Student: The target is the B12-binding N-terminal domain of Escherichia coli methionine synthase: QQAEWRSWEVNKRLEYSLVKGITEFIEQDTEEARQQATRPIEVIEGPLMDGMNVVGDLFGEGKMFLPQVVKSARVMKQAVAYLEPFIEASKEQGK

The starting antibody Fv, numbered sequentially along each chain: VH: QVQLVQSGAEVKKPGASVKVSCKAFGYIIAILEKHWVRQAPGQGLEWVGWIFYIIGMTNYAQKFQGRVTMTRDTSISTAYMELSRLRSDDTAVYYCARDLGLGTAFAIWGQGTMVTVSS VL: DIQMTQSPSSVSASVGDRVTIACRASESEGDLVNWYQQRPGKAPQLLIYANILDQSGVPSRFSGSGSGTDFTLTINSLQPEDFATYYCQQDFQMPSTFGGGTKLEIK

Predicted starting complex, target first:
């Protein structure tokens, strides 16, 4: 059985992965978002940050707890690590 | 190349508070979580706590609960650790560290801040 | 909290020796044990990430192994620059905790 959320648009999938702490597709979805963005850093500043703000709101409202937030942070770190080479390449060209 | 720069050494009296800063150089380094680890003279490493820089969420080791506060200022890429009601056994080098993006291994460390608590 | 028990607390060895440092977790965890080298007066440096050597620039004589609760760091053919204190760390659960350290002295 395929998970319904895999058919959502990429920004919604990124948010879901962050909220649910799912690492399985994070690099694949981050790459898709990167290809739609003008600059690689926009993936961080946009959909990834939006997802982490949802995590922060849920934590502040008592709807997520520390173990869940730690998993979310690991998903975010994996996405950022994936983007880092692309961000570094953009800096060298923009010099 | 230096990526995390901490504030300078502090000498404090028992009962006082200390606030150590940790400035990140580089966007990716700045937005990732910061851990604080201390080391008393001649002793091992002791995890103090963690701040997830993006959302400001914190978690502290039980030993420090109620005495430590970790904050950040996103406008200047800086994380802080404040320790209150200082005792002589709080004398230590305090490190900030950033974990690796694929786990919580501390690949990047600040230079350390010596905090000395003496009367 | 997961307690990390590291042994021995110190070891003396000669250049060229093989040295093994043990680390035991109080609870079973995955392969999320990291190893650090700390030279006197310096901040710790990461040697081994997630129980597997994956850092560029770390000499091949360093290797990590283990699973469950029992983990080891092995240094094959000890060199003079390996004189340092070594720490294990679990990073599976918060709070992250360190072993007590192993001081490696060269005879």
């Amino acid at each position: 059985q395929q998970a319904e959320w895999r058919s959502w648009e990429v920004n919604k999938r990124l948010e879901y992965s962050l909220v649910k702490g799912i690492t399985e597709f994070i690099e694949q979805d981050t790459e898709e978002a990167r290809q739609q963005a003008t600059r690689p850093i926009e993936v961080i500043e946009g959909p990834l940050m939006d997802g982490m703000n949802v995590v922060g709101d849920l934590f502040g409202e008592g709807k997520m707890f520390l173990p869940q937030v730690v998993k979310s942070a690991r998903v975010m770190k994996q996405a950022v690590a994936y983007l880092e080479p692309f961000i570094e390449a953009s800096k060298e060209q923009g010099k | 190349q230096v990526q995390l720069v901490q504030s300078g050494a502090e000498v404090k009296k028992p009962g006082a508070s200390v606030k150590v800063s940790c400035k990140a150089f580089g966007y990716i380094i700045a937005i990732l979580e910061k851990h604080w680890v201390r080391q008393a003279p001649g002793q091992g490493l002791e995890w103090v706590g963690w701040i997830f820089y993006i959302i400001g969420m914190t978690n502290y080791a039980q030993k420090f609960q109620g005495r430590v506060t970790m904050t950040r200022d996103t406008s200047i890429s800086t994380a802080y650790m404040e320790l209150s009601r200082l005792r002589s056994d709080d004398t230590a080098v305090y490190y900030c560290a950033r974990d690796l993006g694929l786990g919580t291994a501390f690949a990047i460390w600040g230079q350390g801040t010596m905090v000395t608590v003496s009367s | 909290d997961i307690q990390m028990t590291q042994s021995p607390s110190s070891v003396s060895a000669s250049v060229g020796d093989r040295v093994t440092i043990a680390c035991r977790a109080s609870e079973s965890e995955g392969d999320l044990v990291n190893w650090y080298q700390q030279r006197p007066g310096k901040a710790p440096q990461l040697l081994i990430y997630a129980n597997i050597l994956d850092q560029s620039g770390v000499p091949s004589r360093f290797s990590g192994s283990g699973s469950g609760t029992d983990f080891t760091l092995t240094i094959n053919s000890l060199q003079p620059e390996d004189f340092a204190t070594y720490y294990c760390q679990q990073d599976f659960q918060m709070p992250s905790t360190f072993g007590g350290g192993t001081k490696l002295e060269i005879k």

All structures and outcomes here are computed, not measured.

Heavy Leu102 grazes target Gln78 and Ala81. Does heavy Leu102Arg give the target a stronger partner?

Tutor: Yes, a stronger predicted partner, which becomes the working design. Arginine rests against target Ala81, so closer contact may contribute.

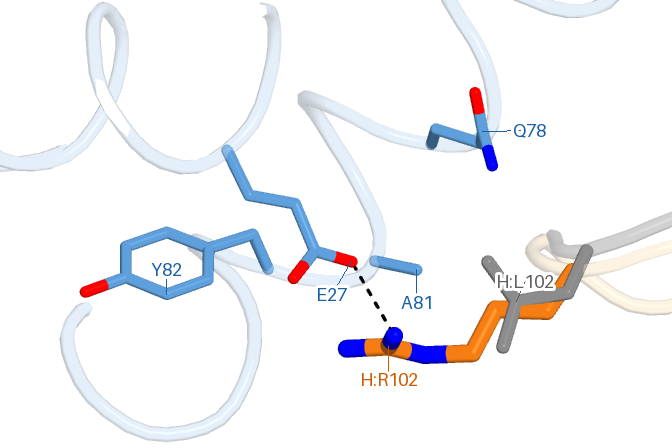
Heavy Leu102Arg, old side chain gray and new orange, with target Glu27, Gln78 and Ala81 in blue. Only one of the repeated predictions is pictured each time, with dashes for its possible hydrogen bonds; the discussion ignores those that don't recur across predictions.

Student: Heavy Ile55 touches target Gly56, and heavy Asp99 salt-bridges target Lys77. Is heavy Ile55Leu/Asp99Glu a gain or a loss?

Tutor: A predicted wash, so it is dropped. These conservative mutations keep both interactions, though heavy Glu33 loses target Lys77.

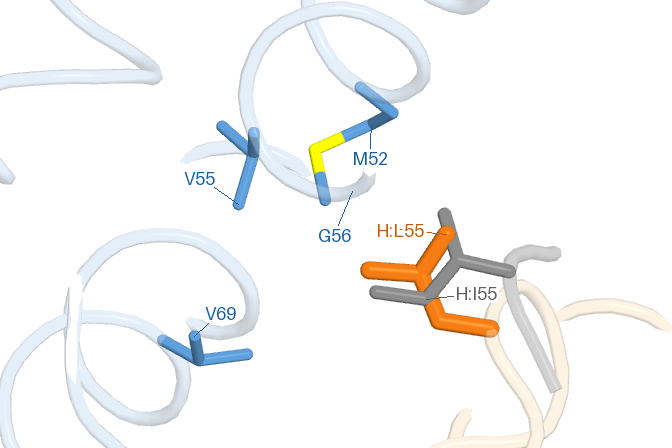
Heavy Ile55Leu with target Met52 and Gly56.

Student: Heavy Ile31 brushes target Ile44 and Val80. Is heavy Ile31Trp enhancing, neutral or detrimental for affinity?

Tutor: Detrimental, as modelled, and discarded. The variant cannot be placed reliably, so crowding by the large ring is only a guess.

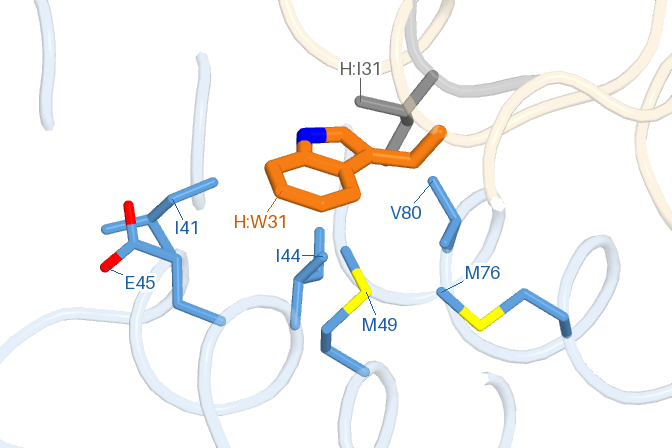
Heavy Ile31Trp with target Ile44 and Val80.

Student: Heavy Asp99Trp removes an acid paired with target Lys77. Is this variant weaker or stronger?

Tutor: Neither, by prediction, so aspartate stays. Tryptophan only skims that lysine, suggesting this salt bridge is dispensable.

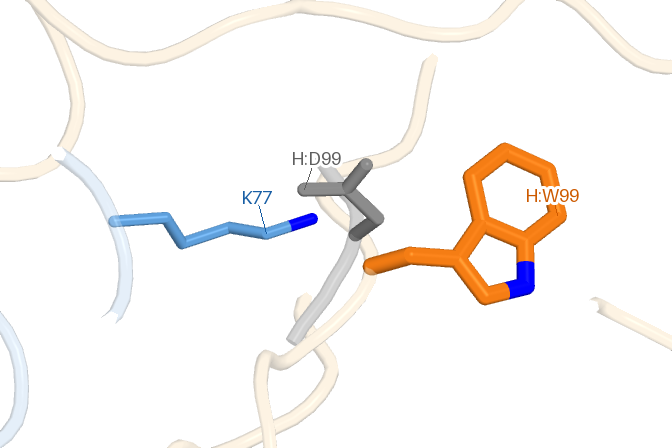
Heavy Asp99Trp with target Lys77.

Student: Heavy Asp99 pairs with target Lys77, which heavy Leu100 grazes. How does heavy Asp99Glu/Leu100Ala affect recognition?

Tutor: Predicted recognition improves slightly, and both mutations are kept. Glutamate retains the salt bridge, while alanine makes no lasting contact. The contacts don't explain the gain.

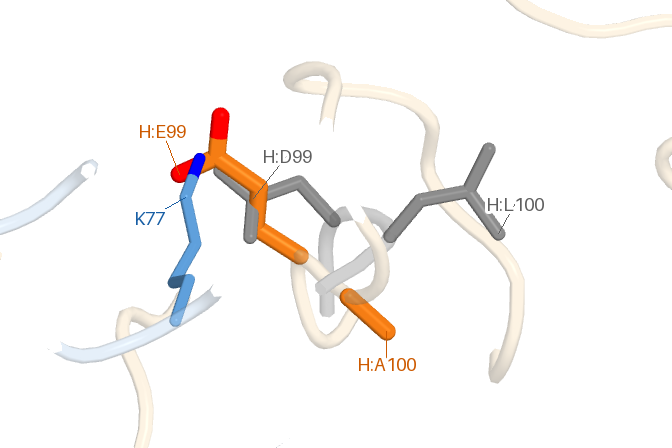
Heavy Asp99Glu/Leu100Ala with target Lys77.

Student: Heavy Tyr27 lies against target Ile41, Ile44 and Glu45, and heavy Trp50 against target Val70. Does heavy Tyr27His/Trp50Met make a stronger partner?

Tutor: No, a weaker one in the predictions, and it is dropped. Histidine hydrogen-bonds to target Glu45 but leaves Ile44, and methionine finds no stable contact. Either smaller side chain could cost hydrophobic burial.

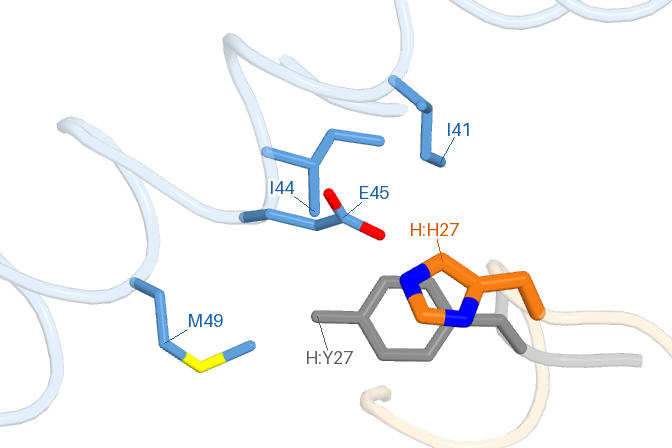
Heavy Tyr27His with target Ile41, Ile44 and Glu45.

Student: Heavy Arg98 hardly reaches target Glu84. Is heavy Arg98Tyr a gain or a loss?

Tutor: Neither, as computed, so arginine stays. Tyrosine is equally peripheral, which probably explains the indifference.

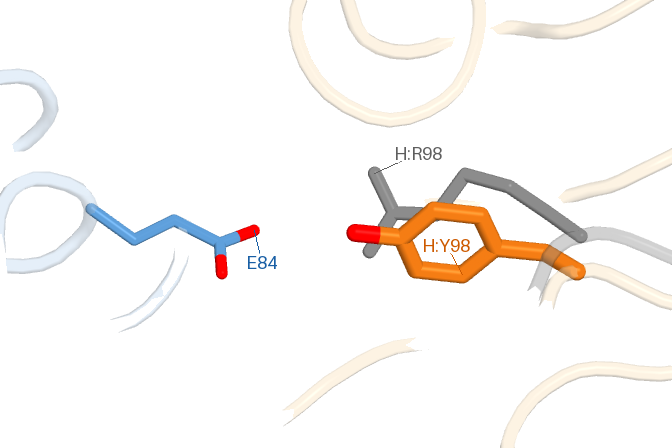
Heavy Arg98Tyr with target Glu84.

Student: Heavy Ile54 sits among target Met49, Met52 and Met76, and light Met94 brushes target Val70. How would you classify heavy Ile54Lys/light Met94Trp?

Tutor: Detrimental to predicted affinity, and discarded. Tryptophan gains packing against target Leu66 and Val70, but lysine keeps only target Met49. A charge probably suits that greasy patch poorly, though neither mutation is isolated.

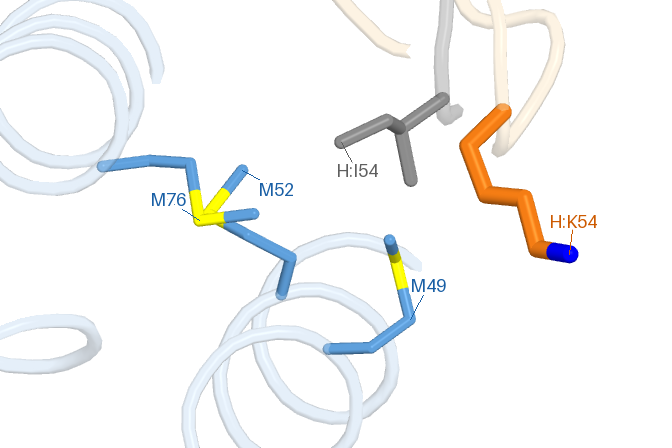
Heavy Ile54Lys with target Met49, Met52 and Met76.

Student: Heavy Glu33 touches target Lys77, and heavy Phe52 covers target Met52, Val69 and Ala73. Is heavy Glu33Asp/Phe52Leu weaker or stronger?

Tutor: Stronger, by prediction, and both join the working design. Aspartate salt-bridges target Lys77, while leucine keeps target Met52 and Ala73. The smaller side chains may fit better, but the credit cannot be divided.

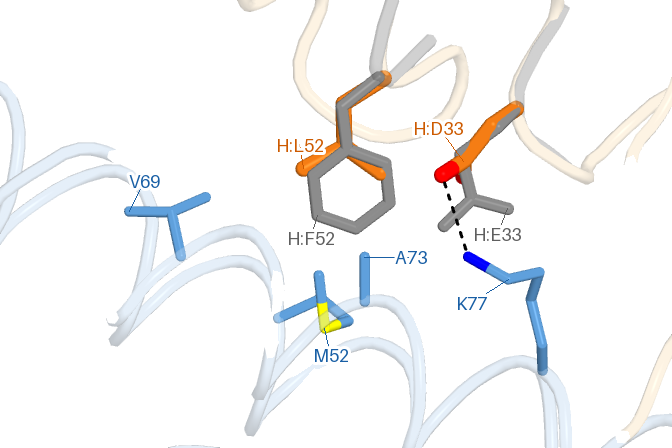
Heavy Glu33Asp/Phe52Leu with target Met52, Ala73 and Lys77.

Student: Heavy Arg102 now salt-bridges target Glu27. What does heavy Arg102Tyr do to recognition?

Tutor: Modelled recognition suffers, so arginine stays. Tyrosine loses the bridge and merely grazes target Ala81. Since arginine also beats leucine, positive charge probably matters here.

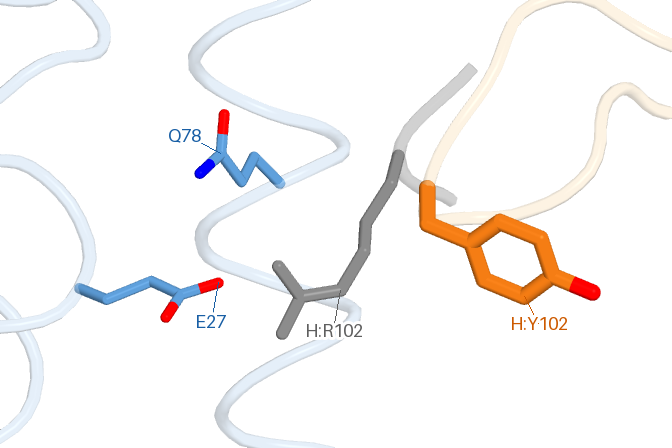
Heavy Arg102Tyr with target Glu27 and Gln78.

Student: Heavy Ile54 contacts the target's methionine patch, and heavy Gly103 skims target Lys77. Does heavy Ile54Tyr/Gly103Asp give a stronger partner?

Tutor: No, a weaker one is expected, and neither is kept. Tyrosine retains the methionines, and aspartate brushes target Gln78. Ring bulk or lost glycine flexibility might hurt, but the contacts don't settle it.

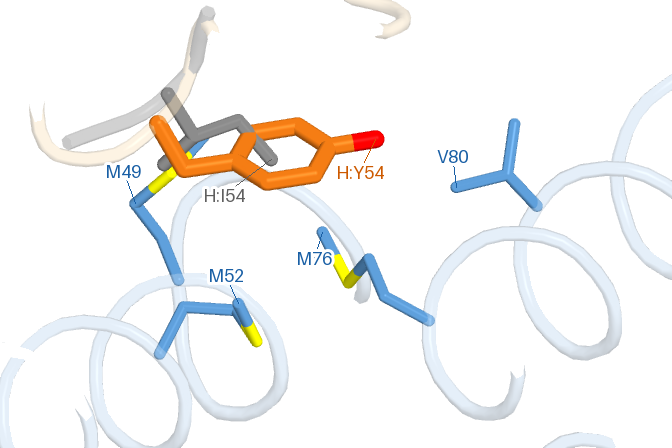
Heavy Ile54Tyr with target Met49, Met52 and Met76.

Student: Heavy Ile31 now rests on target Ile44. Is heavy Ile31Glu a gain or a loss?

Tutor: A predicted loss, so isoleucine stays. Glutamate holds no lasting contact, the binder shifts, and heavy Tyr27 leaves target Ile41 and Ile44. With tryptophan also worse, this site seems to prefer a medium-sized hydrophobic residue.

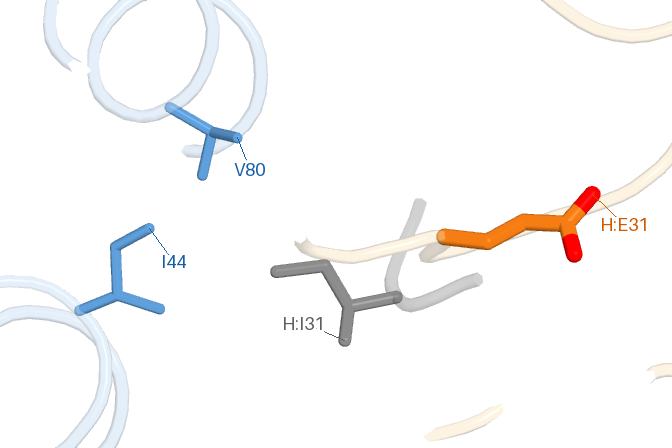
Heavy Ile31Glu with target Ile44 and Val80.

Student: Heavy Gly101 lightly touches target Lys77, Gln78 and Ala81. Is heavy Gly101Leu enhancing, neutral or detrimental?

Tutor: Enhancing, as modelled, and carried forward. Leucine settles against target Ala81 and Glu84, and the heavy Ala100 backbone hydrogen-bonds to target Lys77, although heavy Asp33 loses its salt bridge. Leucine plausibly covers helix surface that glycine leaves bare.

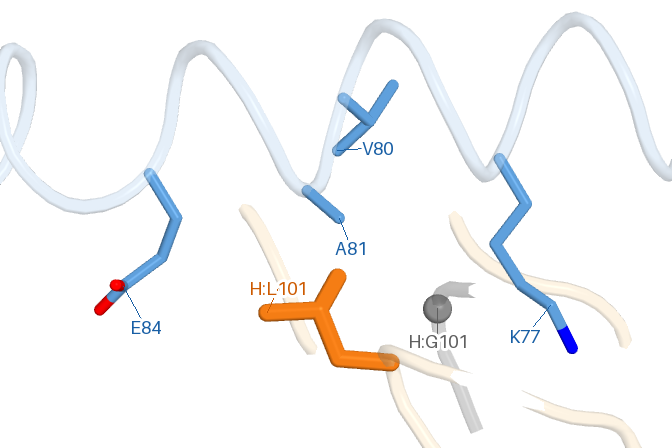
Heavy Gly101Leu with target Ala81 and Glu84.

Student: Heavy Ile54 touches target Met49 and Met76, and the heavy Gly103 backbone hydrogen-bonds to target Lys77. Is heavy Ile54Val/Gly103Glu weaker or stronger?

Tutor: Apparently neither in the predictions, so the working design stands. Valine meets target Met49 and Met52, and glutamate keeps the backbone bond, so the essential chemistry seems preserved.

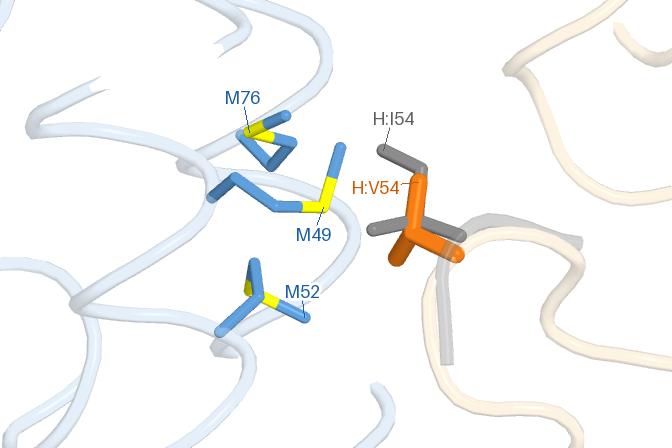
Heavy Ile54Val with target Met49, Met52 and Met76.

Student: Light Phe92 grazes target Arg74. How does light Phe92Tyr affect recognition?

Tutor: Computed recognition looks essentially the same, so phenylalanine stays. Tyrosine makes the same glancing contact, its hydroxyl apparently adding little.

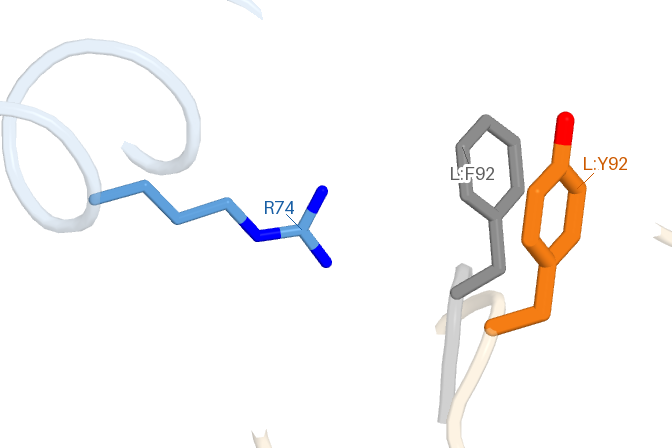
Light Phe92Tyr with target Arg74.

Student: Heavy Asn59 lies against target Leu66, and heavy Thr104 against target Arg74. Does heavy Asn59Leu/Thr104Trp make a stronger partner?

Tutor: No, a weaker predicted one, which is dropped. Both contacts persist and tryptophan adds target Lys77, but heavy Trp50 and heavy Met57 lose target Leu66. The added bulk may displace neighbours.

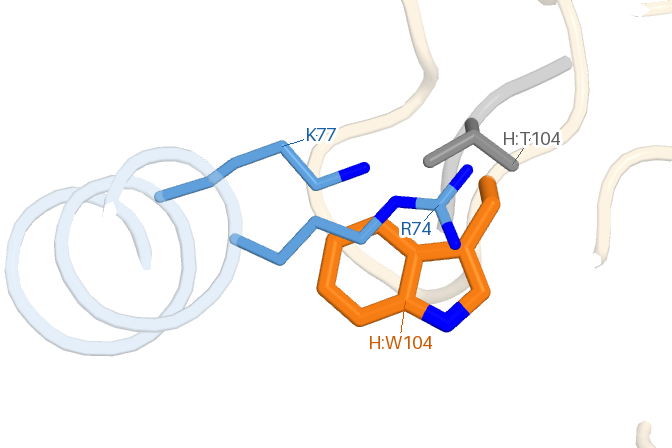
Heavy Thr104Trp with target Arg74 and Lys77.

Student: Heavy Ala30 has no stable contact, while heavy Met57 touches target Phe59, Leu66 and Val69. Is heavy Ala30Ile/Met57Ile a gain or a loss?

Tutor: A slight predicted gain, and both are kept. Heavy Ile30 still holds nothing on the target, and heavy Ile57 retains only target Phe59 and Val69. The contacts leave this gain unexplained.

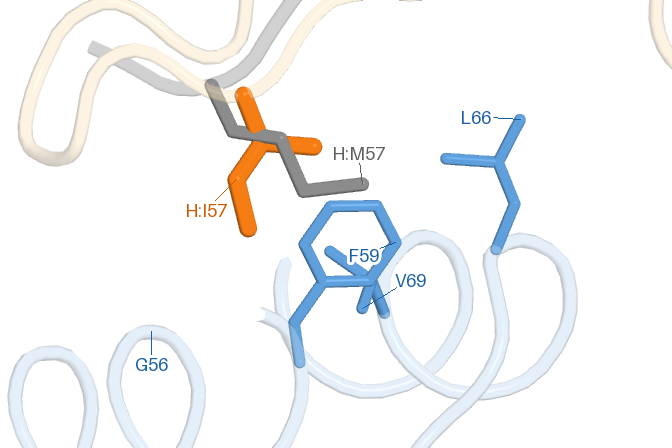
Heavy Met57Ile with target Phe59, Leu66 and Val69.

Student: Heavy Tyr27 rests on target Ile41 and Ile44, and heavy Asn59 on target Leu66. How would you classify heavy Tyr27Trp/Asn59Thr?

Tutor: Detrimental to computed affinity, and discarded. Threonine keeps its contact, but tryptophan moves to target Glu84, Ile87, Glu88 and Lys91, while heavy Ile28 and heavy Ile31 lose target Val80. This loop rearrangement may be the cost, though either mutation could contribute.

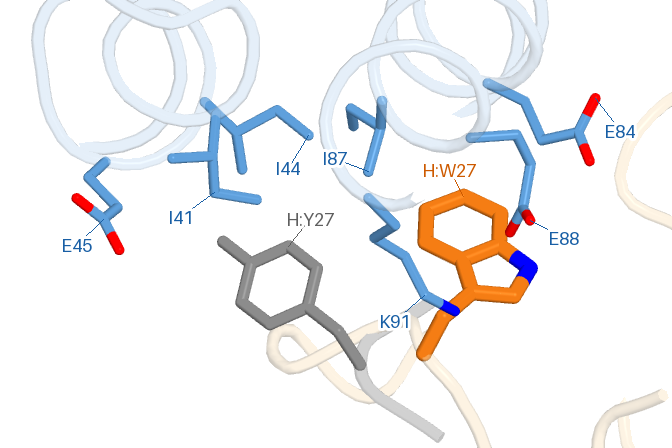
Heavy Tyr27Trp with target Ile41, Ile44, Ile87 and Glu88.

Student: Which design is best overall?

Tutor: The one carrying heavy Ala30Ile/Glu33Asp/Phe52Leu/Met57Ile/Asp99Glu/Leu100Ala/Gly101Leu/Leu102Arg. It has a confidently modelled interface and is predicted to bind far better than the start: VH: QVQLVQSGAEVKKPGASVKVSCKAFGYIIIILDKHWVRQAPGQGLEWVGWILYIIGITNYAQKFQGRVTMTRDTSISTAYMELSRLRSDDTAVYYCAREALRGTAFAIWGQGTMVTVSS VL: DIQMTQSPSSVSASVGDRVTIACRASESEGDLVNWYQQRPGKAPQLLIYANILDQSGVPSRFSGSGSGTDFTLTINSLQPEDFATYYCQQDFQMPSTFGGGTKLEIK

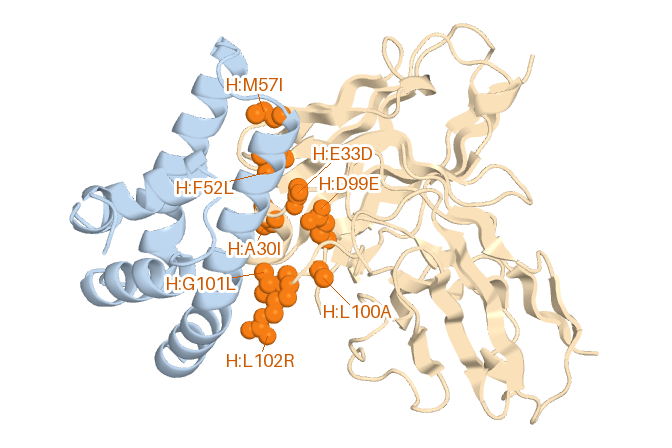
The final complex, target pale blue and binder pale orange, with mutated side chains as orange spheres.

Student: What does this target want from a binder?

Tutor: The predictions favor medium-sized hydrophobic side chains against its helices: heavy Ile31 on target Ile44 and Val80, heavy Leu52 on target Ala73, heavy Ile54 among the methionines, heavy Ile57 on target Phe59 and Val69, and heavy Leu101 on target Val80, Ala81 and Glu84. The rings of heavy Tyr27 and heavy Trp50 cover target Ile41 and Val70, respectively.

They also favor arginine at heavy 102, near target Glu27 and Ala81. Target Lys77 takes backbone hydrogen bonds from heavy Ala100 and heavy Gly103, plus a possibly dispensable salt bridge from heavy Glu99.

They disfavor tryptophan or glutamate at heavy 31 and tyrosine at heavy 102. Less certainly, because the mutations come in pairs, they argue against charge or a ring at heavy 54, bulk at heavy 104, and replacing heavy Tyr27.